# An antibody Fv against 5-carboxymethyl-2-hydroxymuconate delta-isomerase

The starting design is an antibody Fv, with a heavy chain (HC) and a light chain (LC), that has no confidently predicted position on its target, 5-carboxymethyl-2-hydroxymuconate delta-isomerase. Every structure and every change in binding here comes from a computer model, and none is measured.

Target sequence: MPHLVMEYSNSAEDRLNMQGLLEDLHQVAIASGLFSAKDVKSRAVRVHSWLVGKQGNSVDFIHITLELLEGRSPEQKRELSRALMDVLAEQASHIDSLTINVRDMEHESFQKIG

Starting design: VH: QVQLQQSGAELVKPGASVKLSCKASGYEHNFHFIYWVKQRPGQGLEWIGEIYTFLGATNFNEKFKSKATLTVDKSSSTAYMQLSSLTSEDSAVYYCTRKKNKSYWGQGTLVTVSA VL: DIQMTQSPASLSVSVGETVTITCRASENTKKDLAWYQQKQGKSPQLLVYAIKHLSDGVPSRFSGSGSGTQYSLKINSLQSEDFGSYYCQHRKRFSMTFGGGTKLEIK

Residues are numbered sequentially along each chain, without a standard antibody scheme. Binder residues are marked HC or LC, and unmarked residues belong to the target. Each step makes one or more swaps in the parent, the best design so far.

## The CDR loops of both chains

Step 1. Introduced into the binder, HC K99Q compromises the predicted affinity. The swap trades a positive charge in CDR-H3 for a neutral amide. Neither version of the Fv settles on the target, so there are no contacts to explain the drop.

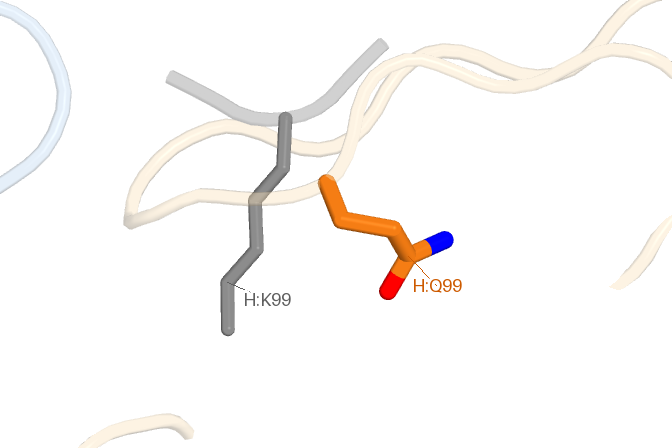
HC K99Q has no target residue near enough to draw; close-ups show the old side chain in gray, the new one in orange and target residues in blue. Only one of the repeated predictions is pictured each time, with dashes for its possible hydrogen bonds; the text counts only contacts that most of the models share.

Step 2. Introducing LC D32Y is expected to lower binding to the target. A short acid in CDR-L1 becomes a large aromatic, but the placement remains too uncertain to say whether charge or size matters.

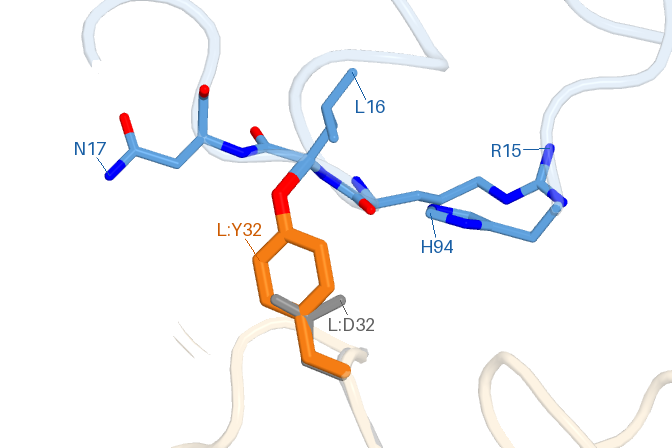
LC D32Y, with target R15, L16, N17 and H94.

Step 3. In silico, the affinity of the HC Y35I variant declines relative to the parent. This CDR-H1 position gives up its ring and hydroxyl for a branched hydrocarbon. Again, no reliable complex is available to interpret.

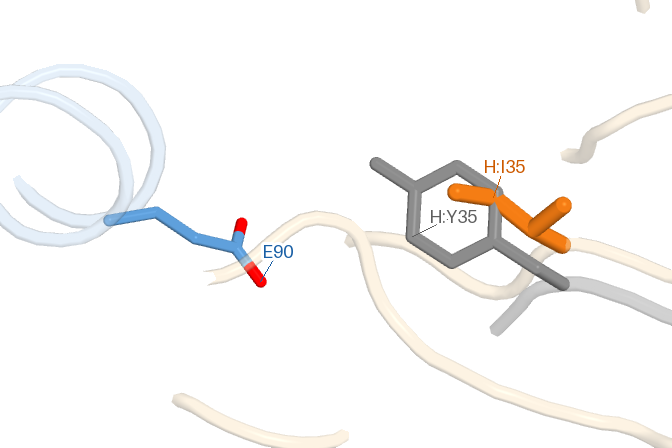
HC Y35I, with target E90.

Step 4. Against the target, the HC L55H form is predicted to perform worse than the parent. A more polar side chain in CDR-H2 leaves the binding site just as undefined, and the starting design remains the parent.

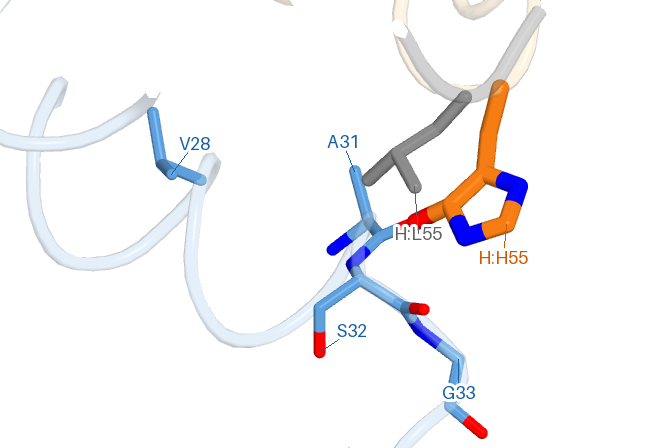
HC L55H, with target V28, A31, S32 and G33.

Step 5. With HC H32N/Y52W in the binder, the predicted affinity is greatly improved, and the Fv takes up a definite position. HC W52, in CDR-H2, lies against V28, A83, D86 and V87 and hydrogen bonds to D86. HC N32, in CDR-H1, also rests against D86.

Tryptophan plausibly suits this helical surface because its broad ring can cover small hydrophobic side chains while its NH serves a neighboring acid. The swaps arrive together, however, so neither can take the credit alone. Both are carried forward in the new parent.

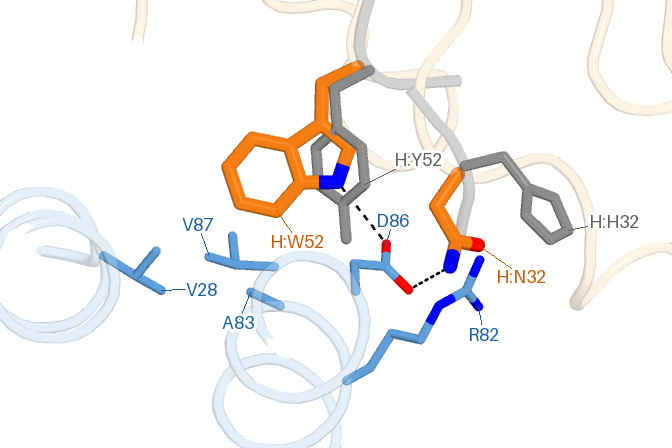
HC H32N/Y52W, with target V28, R82, A83, D86 and V87.

## Around the helix at D86 and the stretch from E13 to N17

Step 6. Introducing HC F33L together with LC A50K is expected to lower binding sharply. In the parent, HC F33 of CDR-H1 spreads over D86, V87 and E90, while LC A50 of CDR-L2 sits against R15. The variant has no dependable placement. Leucine may cover too little of the helix, or lysine may crowd and repel the arginine, but this step cannot separate the two.

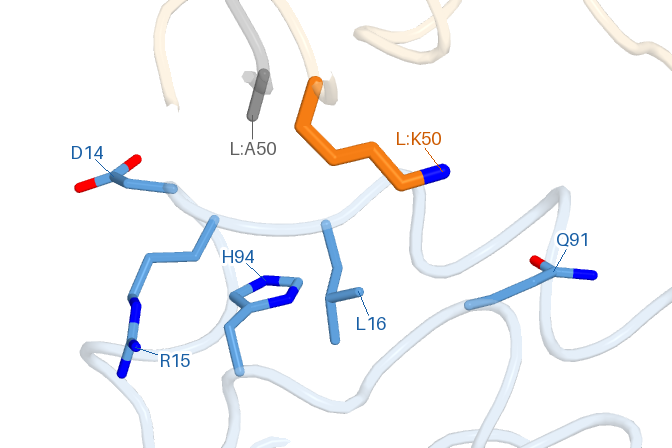
LC A50K, with target D14, R15, L16, Q91 and H94.

Step 7. In silico, the affinity of the LC Y49A variant falls far below the parent's. This framework tyrosine hydrogen bonds to R15 and leans on H94, linking two stretches of the target. Alanine keeps no steady contact. LC H53 moves against H94, but LC A50 leaves R15, and LC K31 loses its salt bridge and hydrogen bond to E13. The tyrosine therefore seems to help seat the surrounding light chain.

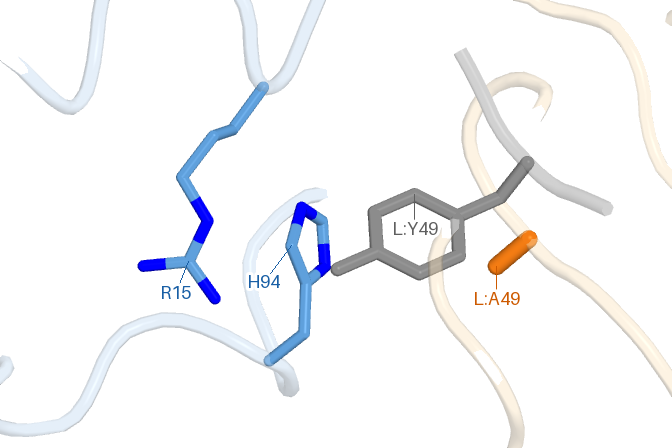
LC Y49A, with target R15 and H94.

Step 8. Against the target, the form combining HC N32L and LC Y49F is predicted to perform worse than the parent. HC L32 extends its reach from D86 to R82 and A83. LC F49 still touches H94, now joined by LC H53, but has no hydroxyl to bond with R15.

Elsewhere, HC F33 loses E90, HC F54 loses R82, and LC K31 loses its hydrogen bond to the E13 backbone. Either swap could be responsible, and the wider contact made by leucine does not make up the deficit.

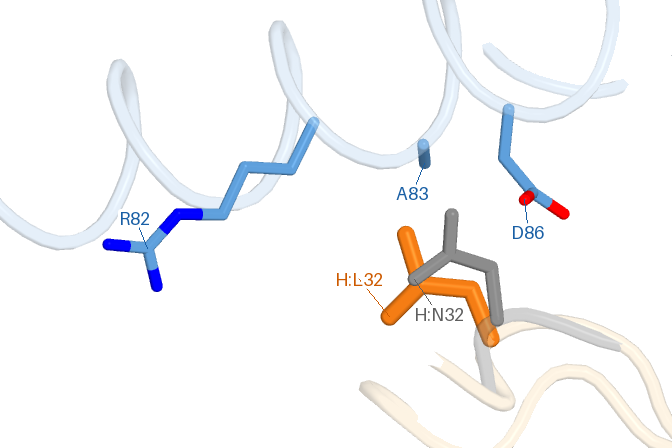
HC N32L, with target R82, A83 and D86.

Step 9. Introduced into the binder, LC K30T leaves the predicted affinity about the same. The CDR-L1 lysine hydrogen bonds to N17 through its own backbone, and threonine also makes a hydrogen bond to N17. The long, charged side chain appears dispensable here. With no clear gain, the parent keeps lysine.

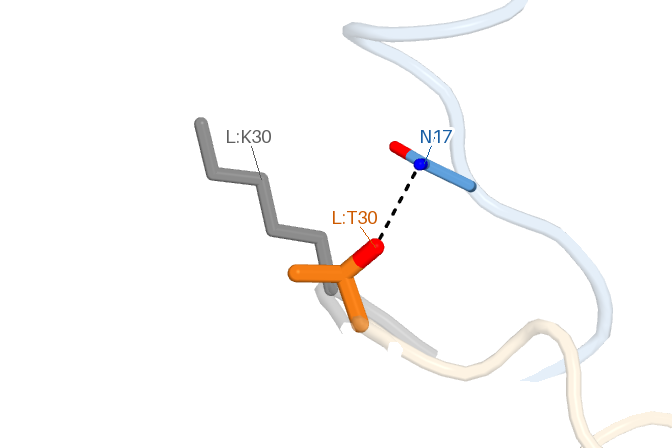
LC K30T, with target N17.

Step 10. Introducing HC Y35L is expected to lower binding substantially. The tyrosine hydrogen bonds to E90, whereas the shorter, nonpolar leucine makes no lasting contact with the target. The HC F54 contact with R82 and the LC K31 salt bridge to E13 also disappear. A donor long enough to reach E90 seems important, which would fit the drop with isoleucine in step 3, although that design had no settled position.

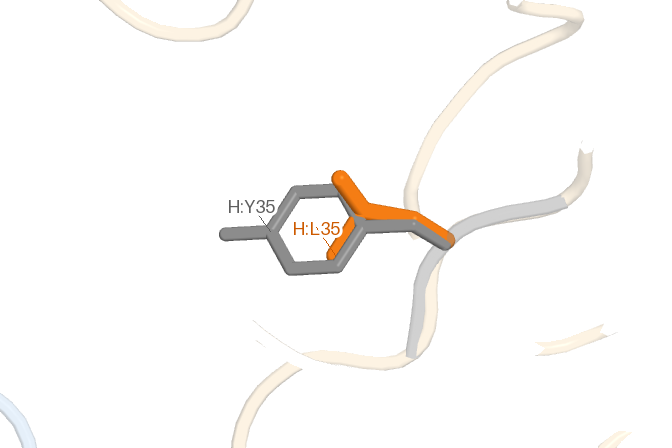
HC Y35L, with no target residue near enough to draw.

Step 11. In silico, the affinity of the variant pairing HC F33Y with LC Y49V declines steeply relative to the parent. The Fv shifts on the target. HC Y33 only grazes V28, A83 and D86, in place of phenylalanine's close fit over D86, V87 and E90. LC V49 merely brushes E90, S93 and H94, with no bond to R15.

HC F54 moves from R82 and A83 to Q76, HC W52 picks up S32, HC N32 picks up R82, and LC K31 lets go of the E13 backbone. The added hydroxyl at HC 33 may fit poorly, but step 7 suggests that losing the LC tyrosine could be enough by itself.

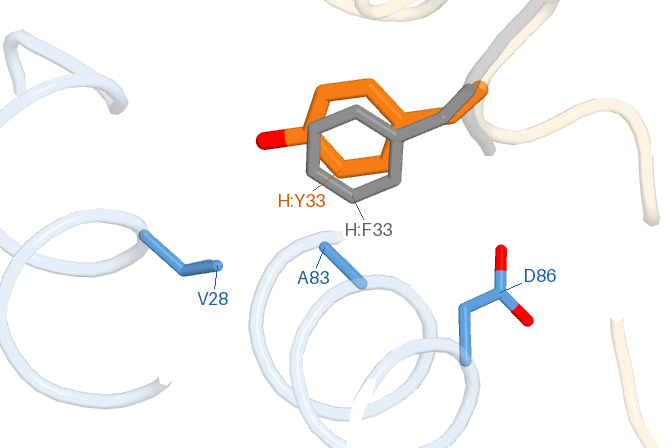
HC F33Y, with target V28, A83 and D86.

Step 12. Against the target, the form with HC F54I and LC K30N is predicted to perform far worse than the parent. HC F54, in CDR-H2, lies across E79, R82 and A83, and LC K30 offers its backbone to N17. After the swaps, the Fv can no longer be placed with confidence.

Since LC 30 tolerates threonine, suspicion falls on the lost ring, whose flat face suits the long stems of glutamate and arginine. Asparagine is not tested alone, so this remains an inference.

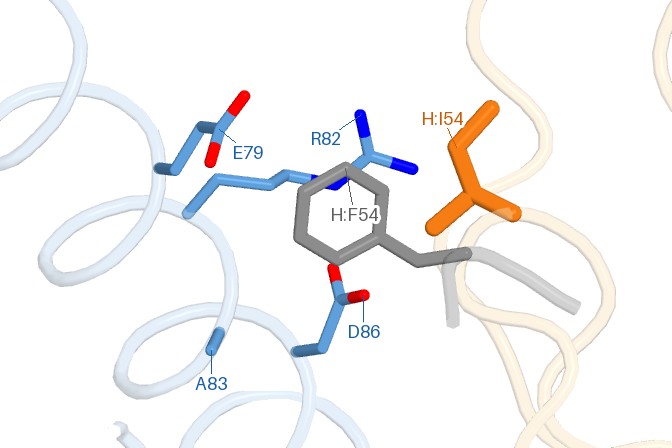
HC F54I, with target E79, R82, A83 and D86.

Step 13. Introduced into the binder, LC D32I severely compromises the predicted affinity. The aspartate sits against N17 and hydrogen bonds to it, while the isoleucine variant finds no reliable position at all. Isoleucine cannot accept a hydrogen bond from the asparagine amide. Together with the tyrosine of step 2, this suggests a preference for a small polar side chain.

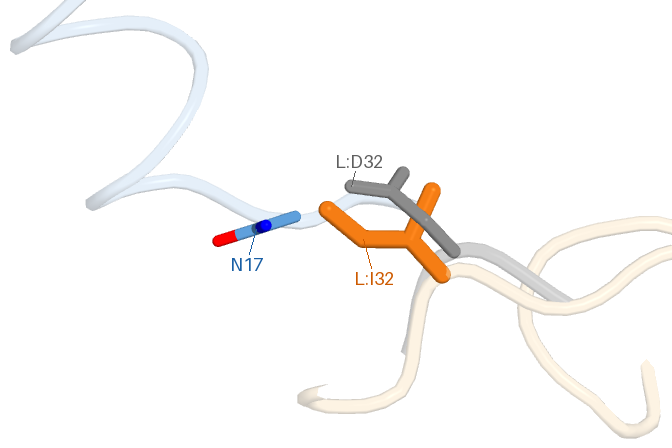
LC D32I, with target N17.

Step 14. Introducing HC N32F is expected to lower binding to the target. Asparagine fits against D86, but the larger phenylalanine makes only glancing contact with it. As with leucine in step 8, added hydrophobic bulk brings no evident benefit beside this acid. The parent is still the design from step 5.

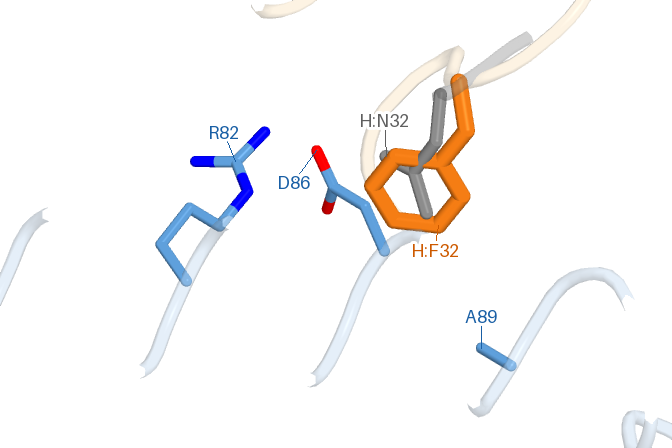
HC N32F, with target R82, D86 and A89.

## CDR-H3, CDR-L2 and the loop at S93 and H94

Step 15. In silico, the affinity of the HC N101D variant improves over the parent. In CDR-H3, the asparagine only skims S93, whereas aspartate settles against H94. The two side chains are nearly the same shape, so the negative charge is the likely cause. It may suit the histidine and nearby R15, or offset the lysines of its own loop, though no salt bridge to the target appears. The swap is carried forward.

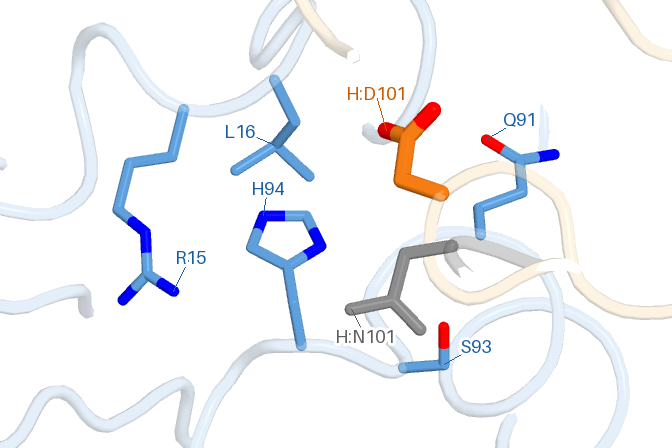
HC N101D, with target R15, L16, Q91, S93 and H94.

Step 16. Against the target, the LC K52L form is predicted to perform on a par with the parent. The CDR-L2 lysine forms a salt bridge with D14, and leucine has no stable partner. Meanwhile HC D101 gains hydrogen bonds to S93 and H94. These may compensate, or the salt bridge may be worth little, as is common for exposed charge pairs. The parent keeps lysine.

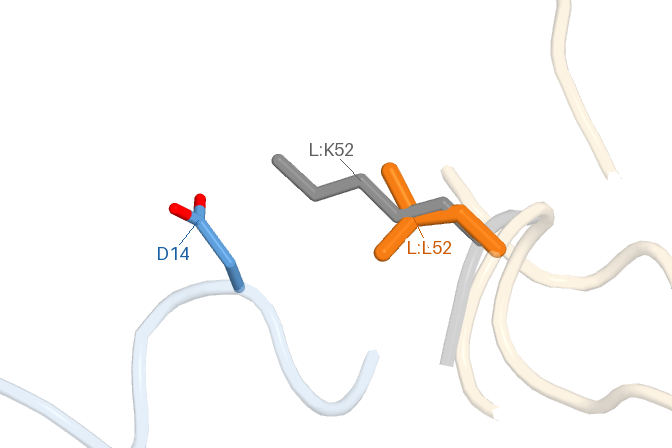
LC K52L, with target D14.

Step 17. Introduced into the binder, HC K99G gives an improved predicted affinity. The lysine hydrogen bonds to the A89 backbone, touches S93 and bonds to E90 through its own backbone. Glycine keeps only the E90 bond. Elsewhere, HC K102 comes against H94 and LC R93 against V87, while LC K31 leaves L16.

Glycine's small size and flexibility may let CDR-H3 settle more comfortably. Glutamine offers neither and fares worse in step 1, albeit in a different parent, so simply removing the charge is an unlikely explanation. The swap is carried forward.

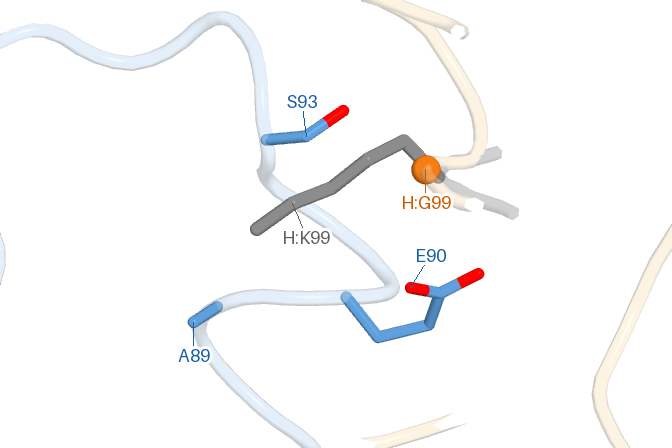
HC K99G, with target A89, E90 and S93.

Step 18. Introducing LC Y49L is expected to lower binding to the target. Leucine keeps the contact with H94 but loses both the hydrogen bond and the packing against R15. HC K100 gains a backbone hydrogen bond to E90, but HC K102 loses its hold on S93 and H94, and the LC K52 salt bridge to D14 breaks.

Among the variants at LC 49, those with leucine or phenylalanine stay against H94 and suffer less than those with alanine or valine, though some carry a second swap. Bulk seems to do part of the job, with tyrosine's reach and hydroxyl supplying the rest. The parent keeps tyrosine.

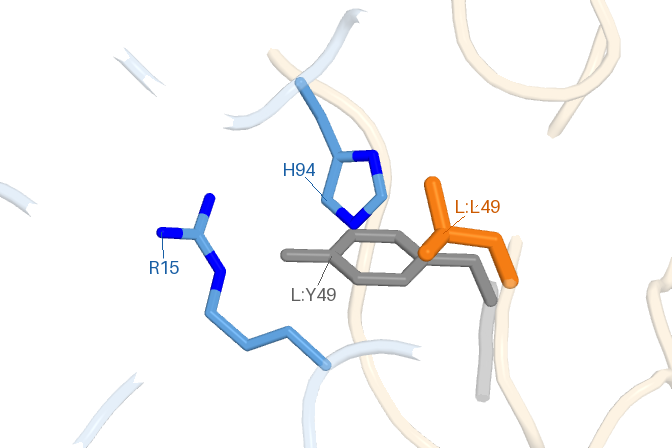
LC Y49L, with target R15 and H94.

## The whole interface

The best design is the parent from step 17, which carries HC H32N/Y52W/K99G/N101D and an unchanged light chain. Its interface is confidently modelled, and its predicted binding is far better than that of the start.

Final design: VH: QVQLQQSGAELVKPGASVKLSCKASGYEHNFNFIYWVKQRPGQGLEWIGEIWTFLGATNFNEKFKSKATLTVDKSSSTAYMQLSSLTSEDSAVYYCTRGKDKSYWGQGTLVTVSA VL: DIQMTQSPASLSVSVGETVTITCRASENTKKDLAWYQQKQGKSPQLLVYAIKHLSDGVPSRFSGSGSGTQYSLKINSLQSEDFGSYYCQHRKRFSMTFGGGTKLEIK

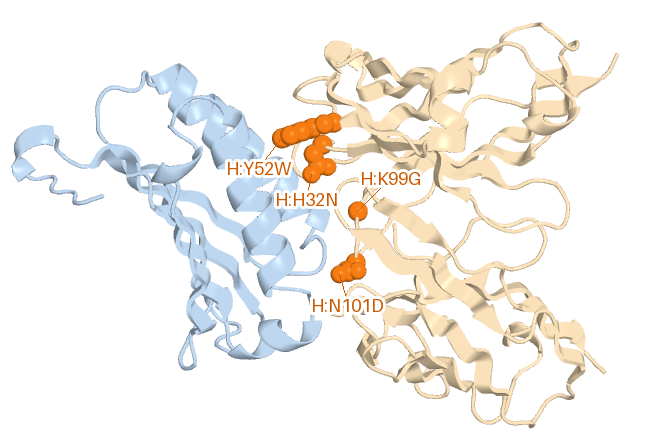
The final complex, with the target in pale blue, the binder in pale orange and the side chains that differ from the start as orange spheres.

## What this target wants

Along the helix from E79 to E90, the predictions favor aromatic side chains: HC F54 over E79, R82 and A83, HC W52 over A83, D86 and V87, and HC F33 over D86, V87 and E90. The evidence for each comes from paired swaps. The helix's acids also call for polar partners, with HC W52 and the compact HC N32 at D86, and HC Y35 and LC R91 at E90.

Around S93 and H94, they favor a CDR-H3 that hydrogen bonds through its backbone, with glycine at HC 99 and aspartate at HC 101. On the light chain, they favor LC Y49 spanning R15 and H94, and the small, polar LC D32 at N17. LC K30 and LC K52 each tolerate the one swap tested there alone.

The changes to avoid, by these predictions, are shrinking the interface aromatics, adding hydrophobic bulk at HC 32, and replacing the hydrogen-bonding side chains at HC 35, LC 32 or LC 49 with nonpolar ones.